# Shaping a minibinder for a bacterial cupin domain

A tyrosine, flanked by a tryptophan and an aspartate, sits in a loop at the center of this binding site. It belongs to a bacterial cupin type-2 domain-containing protein, the target of a 65-residue minibinder. Every structure and binding outcome here comes from computation, not measurement.

Target sequence: MNPVNANIFKNIPDQLPEELIECIFKRDNIQIERIISQGHITPAGQWYDQDWDEWIMLLQGEATLLYEKDRQTFHLIAGDYLLIPAHTRHRVEWTPPGLHTIWLAAHLR

Starting binder: MEKIDEDDNYVLYRLELDEKEKKEAEAILKHRSRISFAGHMYTKFGGVLYKLKGYNLYIKVRKEQ

Predicted starting complex, target first:
Amino acid sequence: MNPVNANIFKNIPDQLPEELIECIFKRDNIQIERIISQGHITPAGQWYDQDWDEWIMLLQGEATLLYEKDRQTFHLIAGDYLLIPAHTRHRVEWTPPGLHTIWLAAHLR
Amino acid sequence: MEKIDEDDNYVLYRLELDEKEKKEAEAILKHRSRISFAGHMYTKFGGVLYKLKGYNLYIKVRKEQ
């Protein structure tokens, strides 16, 4: 890892054919990622379903997140954060096309 | 690598690994997101769905349009 003073809003390609996921920092029990969406959603029929907690924060843009249980939805705007508990099936339902939505995600094992 | 199943949207491959390859696959997949799809659990990496079972690596790839 290069510990220079990086900026989470820099070095983003203008056009993203698929969601861009980059590891910022990793240790045995934690992984921090930058995620950039541009109209991308979780593909049909797929659900994230992890054995660990995931903390997410939206830094730019907006998104709709869906939990399978009771079809609970969360509309996130910049500054919103959410802890997704282990074994919570979830998917991204919407991100605005043509705009960069920037997420910070922490996987807590 | 052997194609073992196919539907309208996905192809499923199986790759038999040796001991060194299995350890490499375990290391690569250890810290990746988990995806439930069609009643199966996969590890997602690079847009592809993987499942390591014993010495068999199952690879589910979305078909191009």

The binder's third strand lies along that loop, with the backbones of its R34 and S36 hydrogen-bonding to target D49 and W47. Binder S33 and I35 rest against the tyrosine, Y48. Each mutant is made from the best design so far and compared with it.

## 1. What does N9Q+S33R+R34K do?

Predicted affinity rises, and all three substitutions are kept. Binder S33 touched only target Y48 and Q50. Arginine still packs against both, but also forms salt bridges with target E33 and E54 and hydrogen-bonds to H107. Binder K34 keeps the backbone bond to target D49, and Q9 makes no lasting contact. Pairing a positive charge with two glutamates is the likeliest source of the gain, though it is not tested alone.

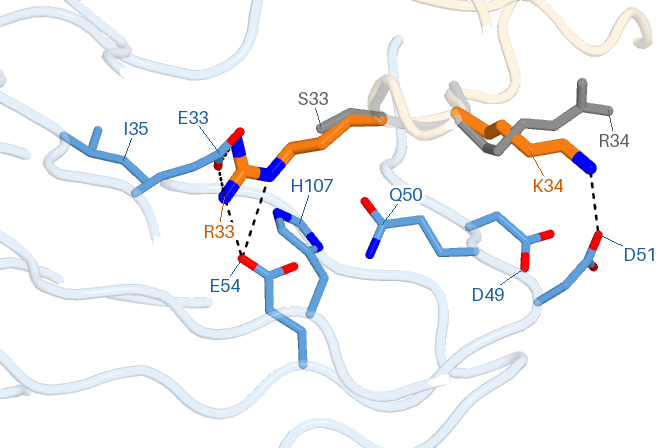
S33R and R34K near target E33, D49, E54 and H107, with old side chains gray, new ones orange and target residues blue. Each close-up shows one of several predicted models, with close polar atoms joined by dashes; the text counts only contacts that most of the models share.

## 2. How does S36V+L49A fare?

It is predicted to be deleterious. Valine preserves the backbone bond to target W47 and packs against D49 and R89, but lacks the hydroxyl that hydrogen-bonded to R89. Shortening binder L49 also removes its contact with target Q46. Either loss could matter.

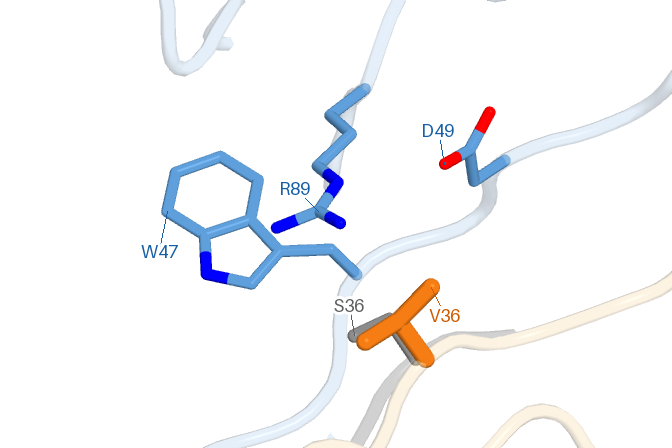
S36V beside target W47, D49 and R89.

## 3. What follows from K3Y+H31Y+R33S?

Predicted affinity falls sharply. Restoring serine at binder position 33 gives up both salt bridges and the bond to target H107, probably a major cost. Binder Y31 trades histidine's contacts with target R109 for packing on K26 and a backbone hydrogen bond to Q31. Binder position 3 stays clear of the target.

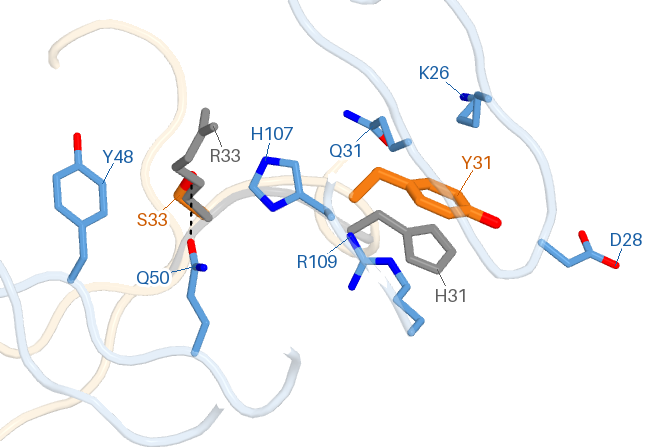
R33S and H31Y among target K26, Q31, Y48, Q50 and R109.

## 4. What about R33P+F37I?

This mutant is predicted to be strongly deleterious, and the model cannot place it reliably on the target. Proline lacks arginine's charge and reach, and it constrains the backbone just before the pairing strand. Isoleucine replaces the binder ring that lay against target G45 and Q46. Both are plausible causes.

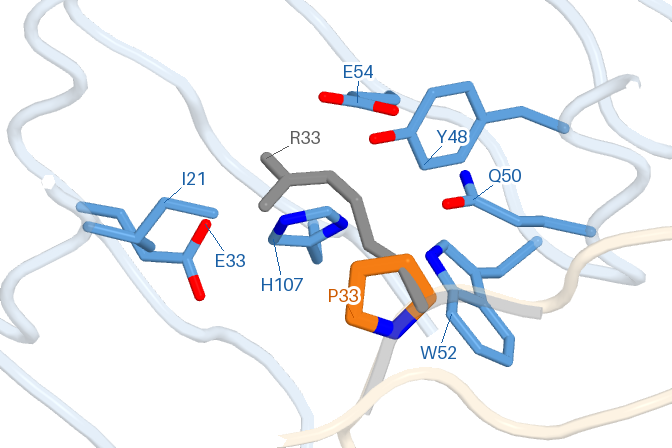
R33P near target E33, Y48, E54 and H107.

## 5. Where does H31Y+R33S lead?

Predicted affinity falls. The salt bridges disappear again, and binder Y31 only grazes target Q31 and R109. The drop is milder than in mutant 3, suggesting that K3Y added a cost there despite making no contact itself.

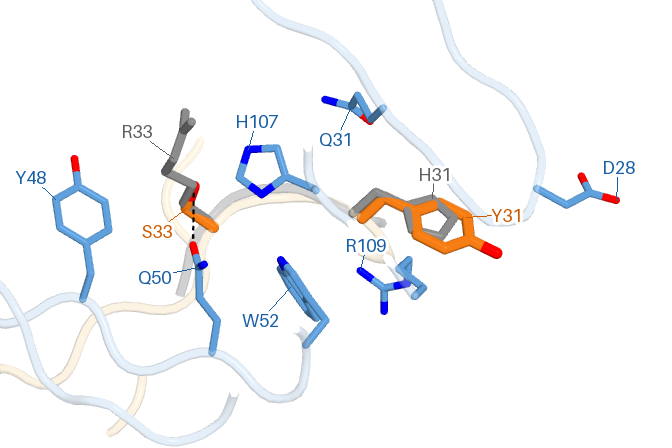
R33S and H31Y with target Q31, Y48, Q50 and R109.

## 6. What is the effect of Y10H+K44R?

The pair is predicted to be deleterious. Binder Y10 hydrogen-bonded to target Q46, which the shorter histidine scarcely reaches. Binder R44 retains lysine's hydrogen bond to target Y48, but loses the packing there and the bond to Q46. Losing two polar partners for that glutamine may explain the result.

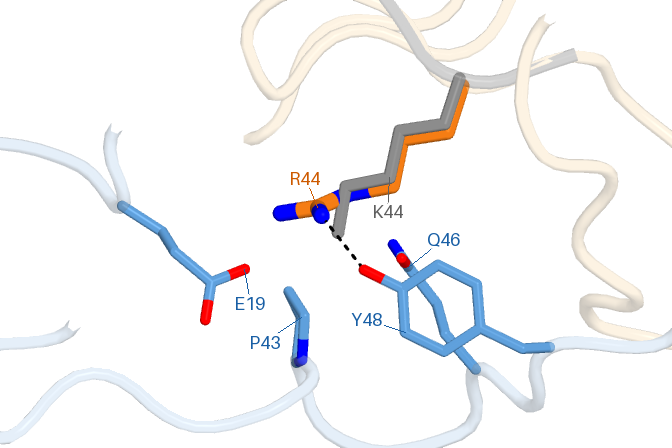
K44R beside target Q46 and Y48.

## 7. How does the binder respond to I35R+M41A?

Predicted affinity falls steeply, with no dependable binding arrangement. Binder I35 packed against target Q46, W47 and Y48, and binder M41 against target D49. Putting a charge in place of the first and truncating the second probably disrupts the packing around the paired backbones.

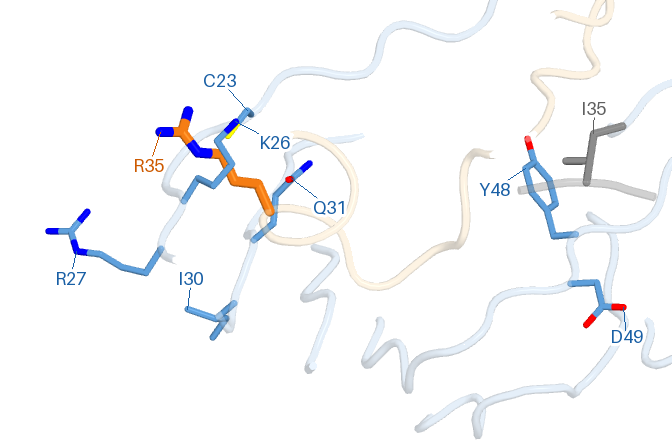
I35R, overlaid on the earlier design's pose, near target K26, R27, Y48 and D49.

## 8. What comes of G46R+G47N+L49Q?

These substitutions are predicted to be highly deleterious, leaving the complex uncertain. The binder's two glycines only brushed target E18, while its L49 packed against target Q46. Glycine permits backbone angles that other residues resist, so the damage may lie in the shape of the binder's loop.

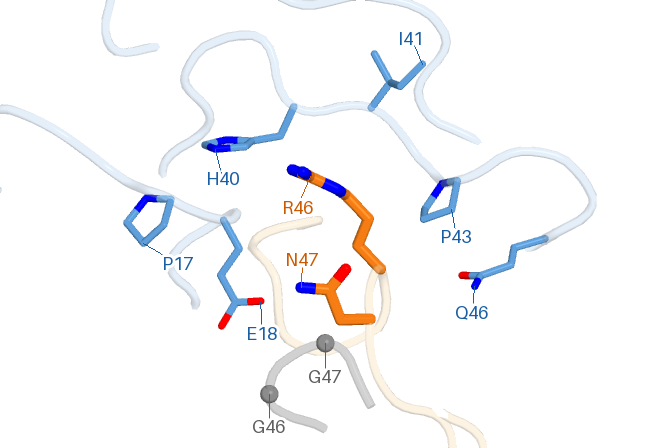
G46R and G47N, superimposed on the earlier pose, near target E18, P43 and Q46.

## 9. What does K34M+I35L change?

Predicted affinity falls a long way. Methionine keeps the backbone bond to target D49 and packs against Q50 and W52, while leucine holds Q46 and Y48 but loses W47. Binder R33 and K44 also shed one contact each. These modest shifts hardly explain so large a drop. Losing a positive charge near target D49 may contribute, as may leucine's weaker preference for strands.

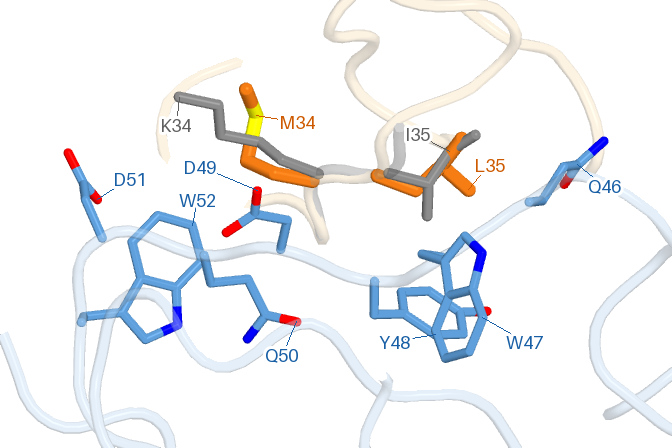
K34M and I35L along target Q46 through W52.

## 10. How does H31Y+R32K compare?

It is predicted to be beneficial and becomes the best design so far. Binder Y31 leaves target R109, packs against K26 and makes a backbone hydrogen bond to Q31. Its broad ring plausibly suits lysine's long hydrocarbon stem. Binder K32, like the arginine before it, only skims target W52. Since H31Y is acceptable here, R33S looks the likelier liability in mutants 3 and 5.

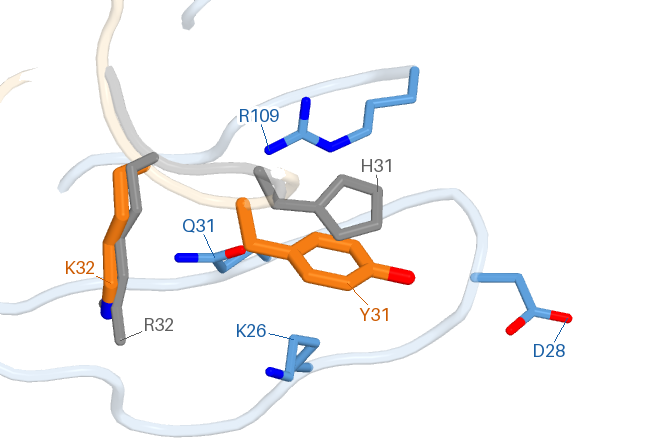
H31Y and R32K near target K26, Q31 and R109.

## 11. What happens with R33L+L49M?

Predicted affinity falls heavily, and no trustworthy complex emerges. Leucine cannot supply salt bridges to target E33 and E54 or a hydrogen bond to H107. That seems more serious than exchanging one hydrophobic residue for another beside target Q46, though the two effects are not separated.

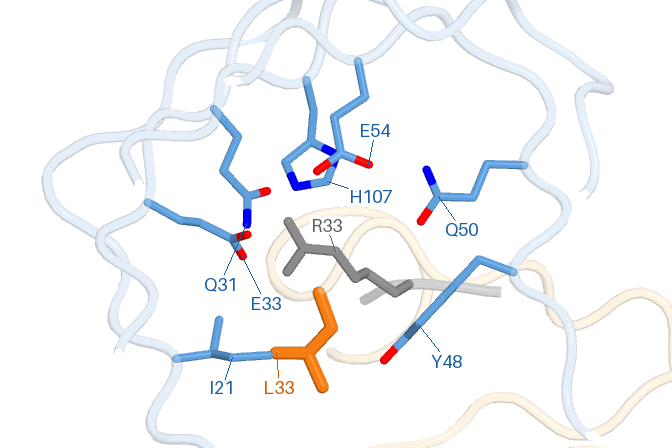
R33L, laid onto the earlier pose, facing target E33, E54 and H107.

## 12. What does L29M+K60L bring?

Predicted affinity rises, and both substitutions are carried forward. Neither position makes a lasting target contact before or after. Elsewhere, binder I35 loses target W47, and binder K44 and L49 lose their hold on target Q46. The contacts do not explain the gain, which might arise within the binder's own fold.

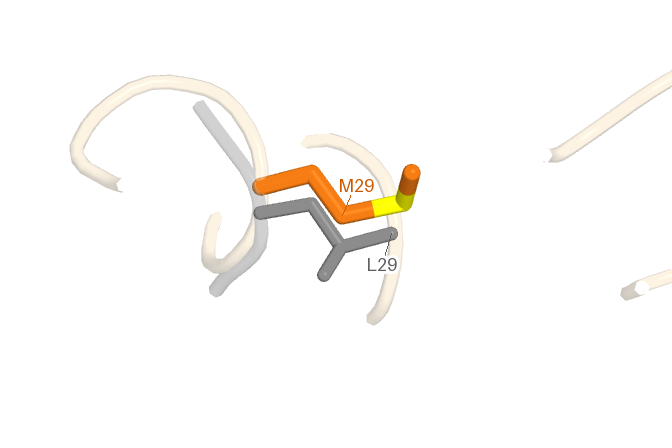
L29M, with no target residue close enough to draw.

## 13. How does K34F+G47R turn out?

It is predicted to be very deleterious, and its placement is unreliable. Binder K34 lay against target Q50 and W52 while bonding through its backbone to D49. A rigid, uncharged ring may fit poorly there. G47R removes a loop glycine with no lasting target contact, and could instead act through the fold.

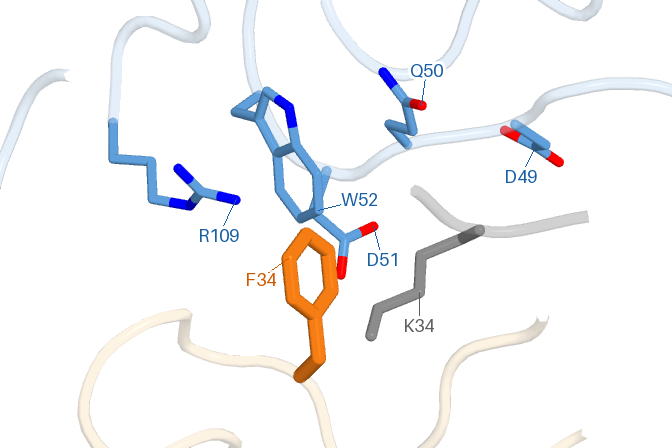
K34F, overlaid on the earlier pose, beside target D49, Q50 and W52.

## 14. And K32E+K34I?

Predicted affinity falls markedly, again without a convincing complex. Binder K32 had only glancing contact with target W52 and R109, while K34 lay along Q50 and W52. Removing two positive charges and adding a negative one probably suits this acid-rich site badly.

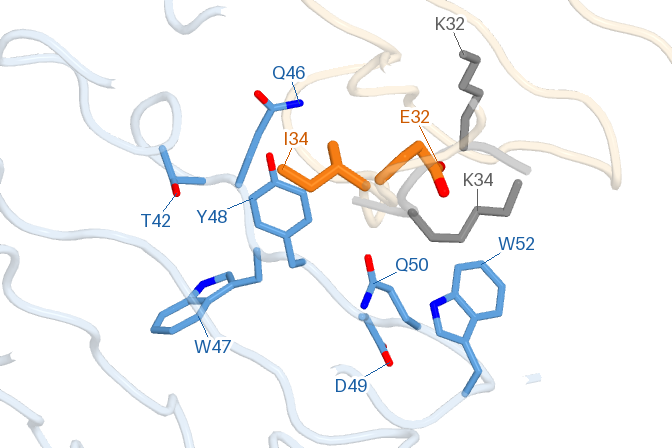
K34I and K32E near target Y48, D49, Q50 and W52.

## 15. What results from R33Y+L49I?

The mutant is predicted to be strongly deleterious. Tyrosine packs against target I21, E33, Y48 and H107 and hydrogen-bonds to E33 and H107, but both salt bridges are gone. Binder position 49 merely brushes target Q46 with either side chain. Filling the space at binder position 33 apparently cannot replace the charge.

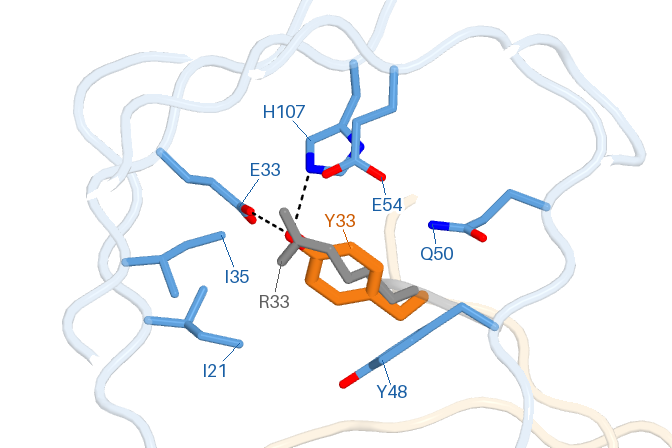
R33Y among target I21, E33, Y48, E54 and H107.

## 16. What does K34E+G47I do?

Predicted affinity falls sharply, and the model finds no secure fit. Glutamate reverses the charge of the binder residue paired with target D49, inviting repulsion. Isoleucine replaces a loop glycine that had no lasting contact, and may strain the backbone. Either could be responsible.

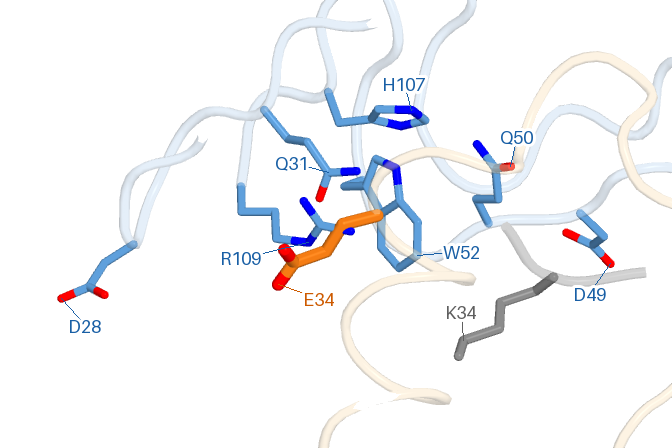
K34E, superimposed on the earlier pose, near target D49, Q50 and W52.

## What this target wants

The best design overall is mutant 12, which carries N9Q+L29M+H31Y+R32K+S33R+R34K+K60L. Its predicted affinity is far above that of the start, and its interface is modelled with confidence.

Final binder: MEKIDEDDQYVLYRLELDEKEKKEAEAIMKYKRKISFAGHMYTKFGGVLYKLKGYNLYILVRKEQ

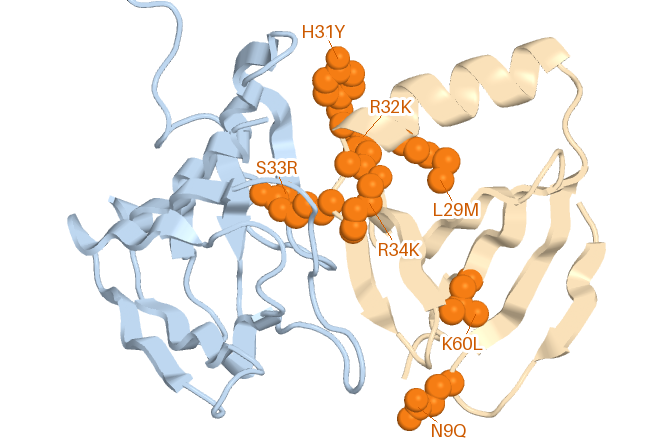
The final complex, with the target pale blue, the binder pale orange and side chains that differ from the start as orange spheres.

The predictions most clearly favor arginine at binder position 33, reaching target E33, E54 and H107. Next to it, they favor a strand whose backbone pairs with target D49 and W47. That strand carries a flexible, positive residue at 34, isoleucine at 35 against target Y48, a small hydroxyl at 36 for target R89, and phenylalanine at 37 over target G45 and Q46.

Around this core, the favored design sets binder Y31 against target K26, Y10 against Q46, M41 against D49, and K44 against Y48.

The predictions argue against uncharged residues at binder position 33, uncharged or acidic ones at 34, and replacing the loop glycines, especially G47. Each of these came with other substitutions, so the warnings rest on recurring patterns rather than isolated tests.